Researcher: The target is the arginine repressor from Gammaproteobacteria.

Target sequence: MKEFDDYSTKEQKQLAICQRLITEKSYLSQEALRRDLQQHGFTGISQSTVSRLLKLLGAIKIRNTKGQKIYSVNPQSRPAPDAARSIAEMVVSVEHNSEFILIHTAAGYGRAVARILDYHALPEVLGVIAGSSIVWVAPRVVQRTGLVHKQINYLFKMN

Starting minibinder sequence: SEFNFEGLTVKKLIEQKALLYKYLKIILATDMGTEQQKKELEDKILERVSTIEEYLPIQIKKENS

Backbone model:
Amino acid sequence: MKEFDDYSTKEQKQLAICQRLITEKSYLSQEALRRDLQQHGFTGISQSTVSRLLKLLGAIKIRNTKGQKIYSVNPQSRPAPDAARSIAEMVVSVEHNSEFILIHTAAGYGRAVARILDYHALPEVLGVIAGSSIVWVAPRVVQRTGLVHKQINYLFKMN
Amino acid sequence: SEFNFEGLTVKKLIEQKALLYKYLKIILATDMGTEQQKKELEDKILERVSTIEEYLPIQIKKENS
């Protein structure tokens, strides 16, 4: 296994476990999350890495039913029962041409998907424009279109 | 879901308009998406450009005060 492949694969595994943990548990602090990530095989994971993982996931602090502020992904309105399922079910495909990303969605879901992207505040996204079944995503730096494409694919594969 | 123009300087507004025109050219030239989807995106990009053009003279006056 090559060093570059190991680094990218390690980050993908960290993102997947981090997302699972904040979905399954209520974390009041990043340190509590960091300790659980260590226990899942990421020995020596730094606080800055945890902060970066939360940013890549678009995680924010929200108030739960007990009034506690916890880290969560996407608390947004659910206008239909299927909205409580996976966001990936609304996305048909994600394409890019090294300049921008196009997301194809089920008819009528373009704005909902775009709102989820805006909510996640992906750091390398300049902005999004939604049609009825398509979302155009502008990277801040075109050289990082591939990174943004990975971030979006990971976001929609979270389920 | 929209480019945010609030708080942008004249320089940044001009840069963002130029970037939107660059992306429009690329979208029209790509083989990704249907012609209907590309037309929809073209319309929305041009709407954003028009908004910048309305805001730009206001911001120029503000910065020259």

Modeller: All structures and binding outcomes here are computed predictions, not experimental measurements.

Researcher: What consequence does the first trial, L to W at binder position 41, have for binding?

Modeller: Predicted binding becomes weaker, so the starting design remains the baseline, the best design so far. The mutation adds bulk to helix 2, but neither version can be placed reliably on the target, so no contact explains the loss.

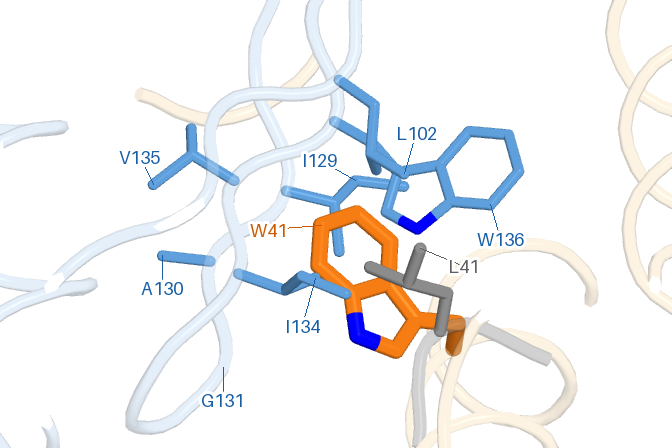
L to W at position 41, with the old side chain gray, the new one orange and target residues, including I129, I134 and W136, blue. Each close-up shows one of several predicted models, with close polar atoms joined by dashes; the discussion ignores those that don't recur across predictions.

Researcher: Gain, loss or no change from L to W at position 8?

Modeller: No real change is predicted, and L8 stays. The tryptophan, in a binder loop, lies against target V141, but the baseline has no dependable binding arrangement to compare it with.

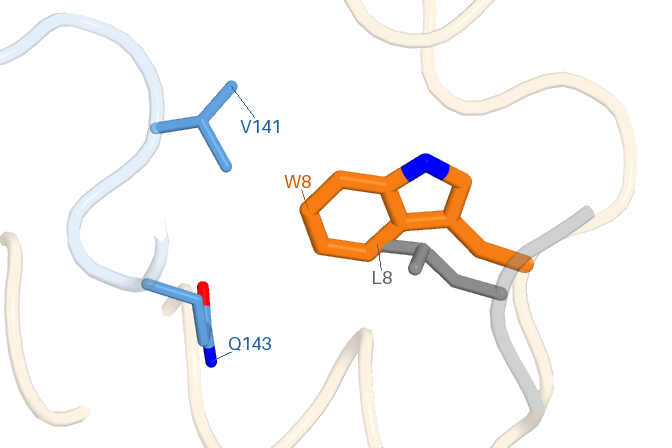
L to W at position 8 near target V141 and Q143, with the old binder superimposed on the new pose.

Researcher: What is the net effect of L to M at position 20?

Modeller: A net gain in predicted binding, and this becomes the baseline. The binder now takes a definite position on the target. Yet M20, in helix 1, makes no lasting target contact, so the cause is unclear.

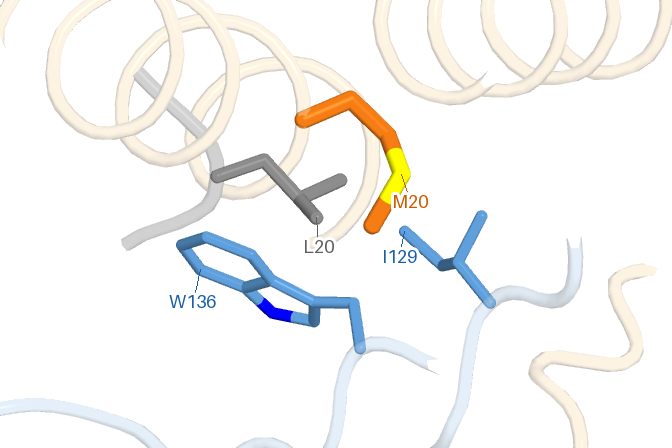
L to M at position 20, with target I129 and W136.

Researcher: With M20 in place, what does L to W at position 8 do to affinity?

Modeller: It lowers predicted affinity sharply and is dropped. Binder L8 has no stable target contact to lose, yet with tryptophan the whole binder's placement becomes uncertain. The contacts do not say why.

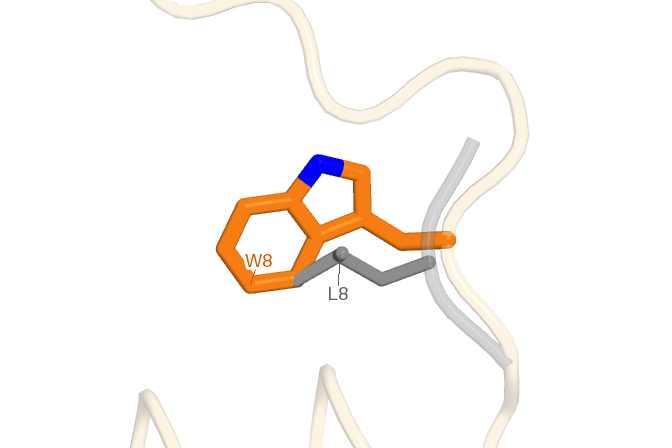
L to W at position 8, overlaid on the earlier design's pose, with no target residue close enough to draw.

Researcher: How does I to L at position 27 affect binding?

Modeller: Modelled binding becomes weaker, so I27 stays. Both side chains reach from helix 1 to target W136. They differ only in where they branch, so isoleucine may fit the aromatic ring better.

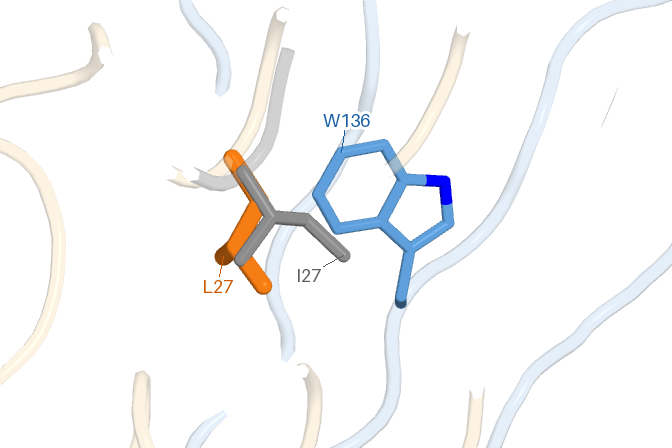
I to L at position 27, with target W136.

Researcher: Gain, loss or no change from Q to Y at position 37?

Modeller: A large predicted loss, and Q37 is kept. This helix 2 glutamine hydrogen-bonds to target S133 and rests against target I134. With tyrosine, the binder has no reliable placement, perhaps because a rigid ring cannot fit where the slim amide does.

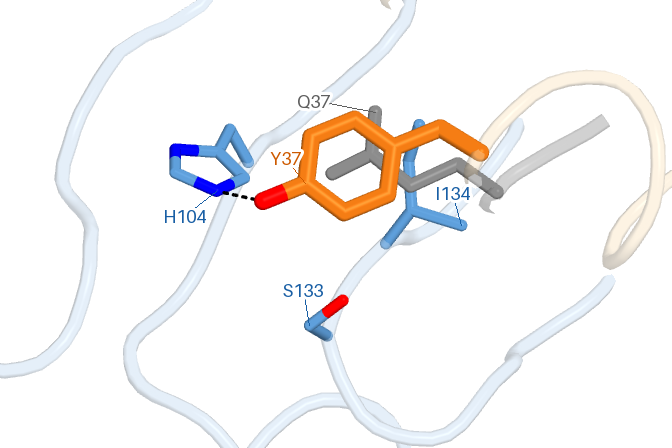
Q to Y at position 37, with target H104, S133 and I134.

Researcher: What is the net effect of M to V at position 32?

Modeller: A large net loss in computed binding, so the baseline stands. From its loop, binder M32 lies across target E95, H96, N97, F100 and L102. The valine variant has no convincing docked position. Its short side chain, branched next to the backbone, probably suits this patch poorly.

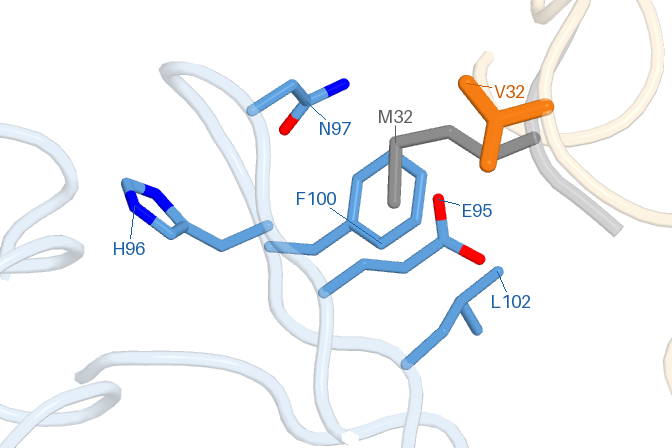
M to V at position 32, overlaid on the earlier design's pose, with target E95, H96, N97, F100 and L102.

Researcher: What does E to S at position 40 do to affinity?

Modeller: It greatly lowers predicted affinity, so E40 stays. This helix 2 glutamate hydrogen-bonds to both the backbone and side chain of target S132. Serine is probably too short to reach that loop, and the variant cannot be positioned with confidence.

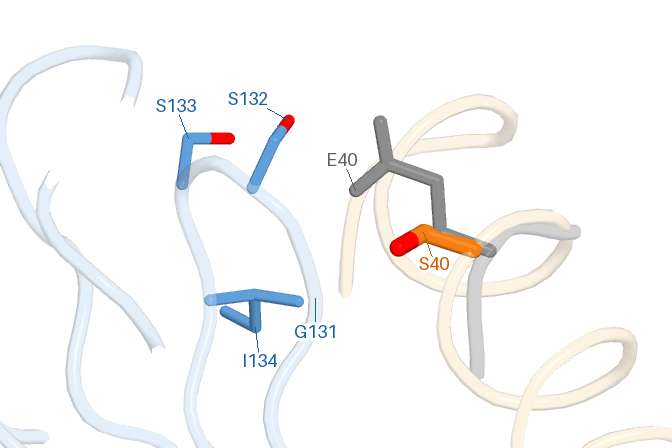
E to S at position 40, overlaid on the earlier design's pose, with target G131, S132, S133 and I134.

Researcher: What consequence does K to D at position 44 have?

Modeller: Predicted binding becomes stronger, and D44 joins the baseline. The lysine in helix 2 only leans on target I129. Aspartate keeps that contact, meets target A130 and hydrogen-bonds to its backbone, plausibly because a carboxylate can accept a bond that lysine's amine cannot.

Other contacts shift too. Binder E2 gains a backbone pairing with target L126 and contact with target R140, while binder S1, Q37 and E40 lose hydrogen bonds to target V128, S133 and the S132 side chain, respectively.

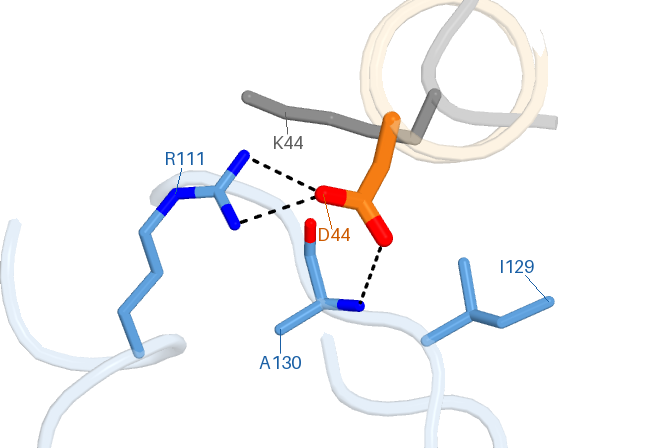
K to D at position 44, with target R111, I129 and A130.

Researcher: On this baseline, gain, loss or no change from L to W at position 8?

Modeller: A predicted gain, and W8 is carried forward. Neither residue holds a steady contact with the target, so the effect is presumably indirect. Binder E2 leaves target L126 and R140 for a salt bridge with target R111, while binder M20 and Y23 gain contacts with target I129 and G127, respectively. This mutation has now been neutral, harmful and helpful, depending on the surrounding sequence.

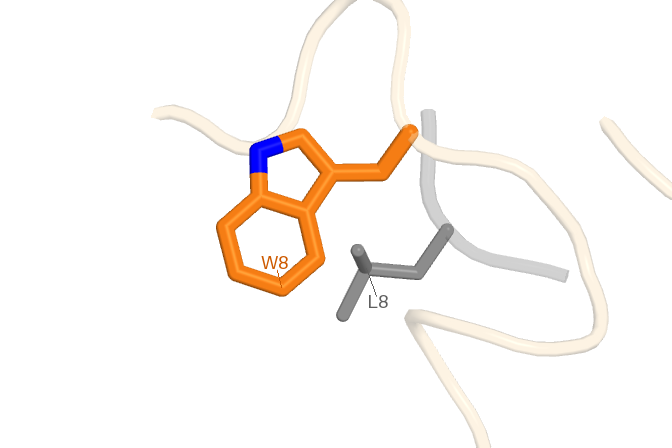
L to W at position 8, with no target residue close enough to draw.

Researcher: What is the net effect of Q to E at position 37?

Modeller: A net loss in modelled binding, so Q37 remains. Here both residues hydrogen-bond to target H104 and touch target I134. However, binder E40 loses a hydrogen bond to target S133, and binder M32 loses contact with target E95. Another negative charge a helical turn from E40 may disturb its hold on the target loop.

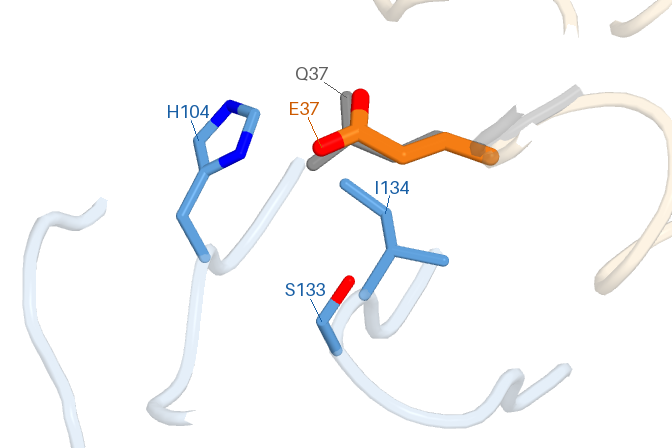
Q to E at position 37, with target H104, S133 and I134.

Researcher: What does E to L at position 2 do to affinity?

Modeller: Nothing meaningful; predicted affinity holds steady and E2 is retained. Its salt bridge with target R111 gives way to a glancing leucine contact. An ion pair at the binder's tip may be worth little, since water competes for exposed charges.

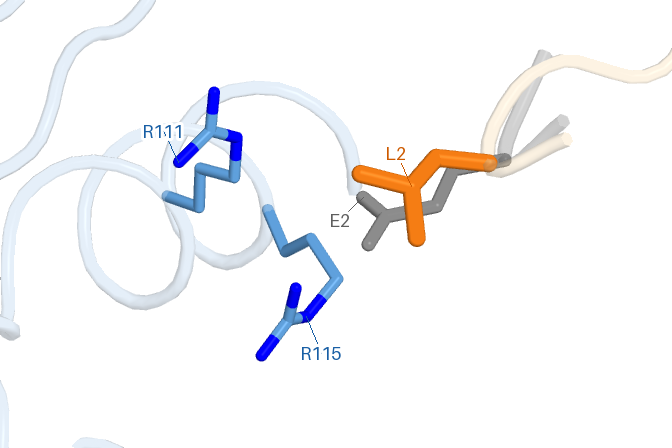
E to L at position 2, with target R111 and R115.

Researcher: What happens to binding with G to A at position 33?

Modeller: It is predicted to become stronger, and A33 enters the baseline. In this binder loop, glycine just grazes target L102 and alanine just grazes target I134, while binder M32 loses contact with target E95. That hardly explains a gain, though alanine may help by making the loop less flexible.

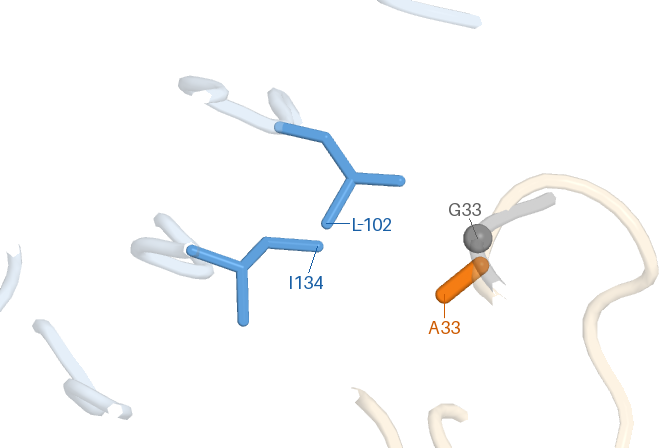
G to A at position 33, with target L102 and I134.

Researcher: Gain, loss or no change from A to L at position 33?

Modeller: A computed gain, so L33 takes over. Where alanine scarcely reaches target I134, leucine sits against both target L102 and I134, probably burying more of these hydrophobic strand residues. Binder E2 and E47 also gain salt bridges with target R115 and R111, respectively. Binder M32 regains target E95, although binder E40 loses a hydrogen bond to the backbone of target S133.

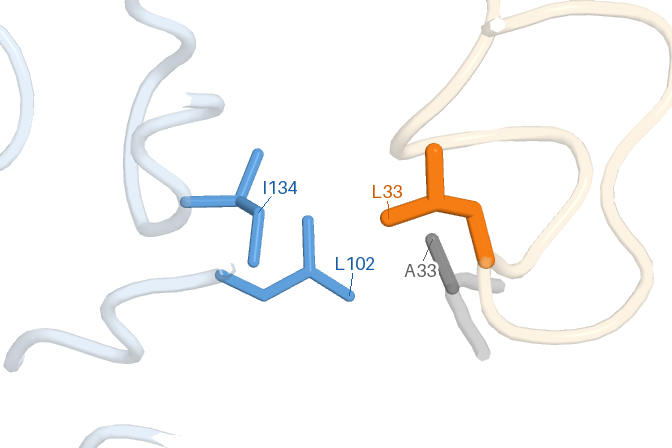
A to L at position 33, with target L102 and I134.

Researcher: What is the net effect of I to M at position 45?

Modeller: A large net loss in predicted binding, and I45 stays. Both residues contact target I129 from helix 2, so the contacts leave the drop unexplained. The stiffer, branched isoleucine may fit more snugly or support the binder's fold better.

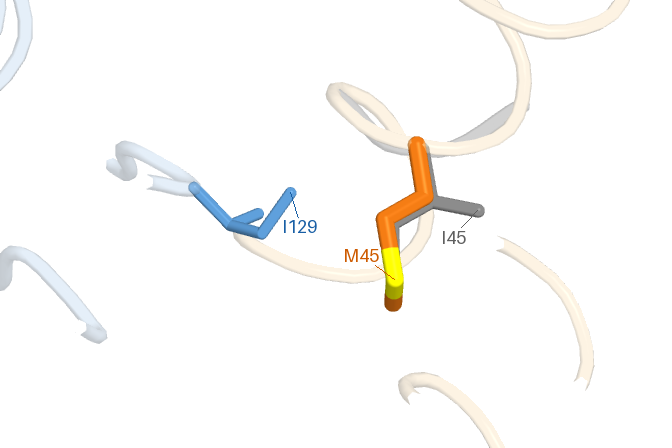
I to M at position 45, with target I129.

Researcher: What does M to F at position 32 do to affinity?

Modeller: It lowers expected affinity and is not kept. Phenylalanine retains target F100 and L102 but gives up target E95 and N97. Nearby, binder T30 loses target F100 and binder L33 loses target I134, suggesting that the ring pushes the binder loop out of place.

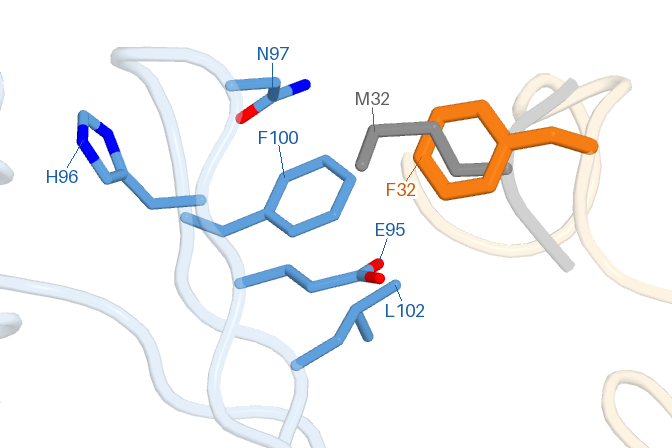
M to F at position 32, with target E95, H96, N97, F100 and L102.

Researcher: What consequence does L to K at position 19 have?

Modeller: Essentially none in predicted binding, so L19 remains. From helix 1, leucine only brushes target L126. Lysine lies more fully against it, and binder M20 picks up target I129, but these added contacts bring no evident benefit.

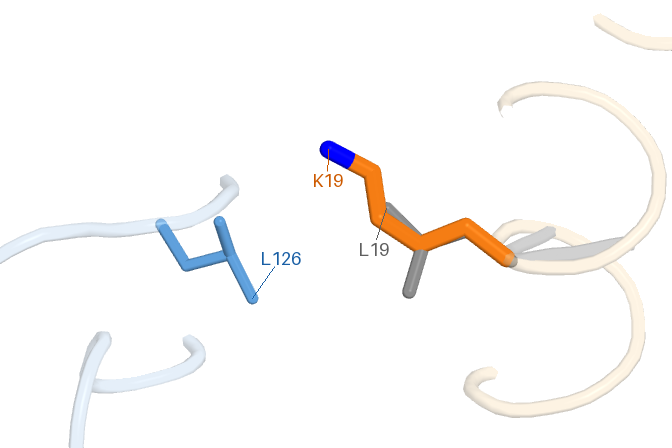
L to K at position 19 near target L126, with the old binder superimposed on the new pose.

Researcher: Gain, loss or no change from M to L at position 32?

Modeller: No appreciable change is predicted, and M32 stays. Leucine keeps target N97 and F100 while losing target E95 and L102. Taken with valine and phenylalanine, this suggests that shape matters more than touching the whole patch: methionine and leucine both offer reach without a bulky ring or a branch beside the backbone.

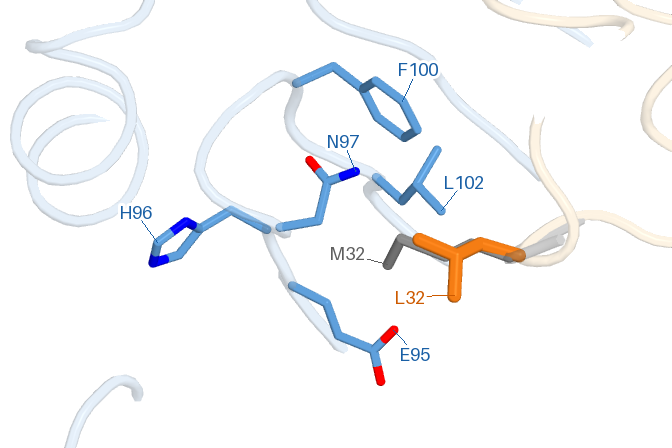
M to L at position 32, with target E95, H96, N97, F100 and L102.

Researcher: Which design ranks best overall?

Modeller: The one carrying W8, M20, L33 and D44. Its predicted binding is far better than the starting design's, and its interface is modelled with confidence.

Final sequence: SEFNFEGWTVKKLIEQKALMYKYLKIILATDMLTEQQKKELEDDILERVSTIEEYLPIQIKKENS

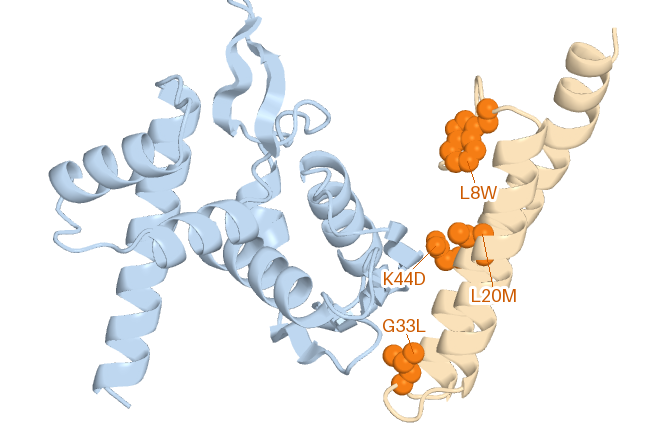
The whole final complex, with the target pale blue, the binder pale orange and side chains that differ from the start as orange spheres.

Researcher: What does this target want from a binder?

Modeller: The predictions favor hydrophobic cover over the target's strands. Binder Y23, I26, I27, L41 and I45 gather around target I129 and W136, with isoleucine preferred to the alternatives tried at 27 and 45. In the binder loop, methionine or leucine at 32 meets target F100, and leucine at 33 spans target L102 and I134.

Polar side chains secure the target's backbone: binder E40 bonds to target S132, binder D44 to target A130 and binder R48 to target V128. Binder D44 and E47 also pair with target R111, whereas the charge at binder position 2 appears dispensable. At 37, neutral glutamine is favored.

The predictions argue against valine or phenylalanine at 32, tyrosine or glutamate at 37, serine at 40, lysine at 44 and methionine at 45, and against tryptophan at 41 in the starting sequence. Binder M20 and W8 seem to help indirectly, and W8 is favored only in a suitable background.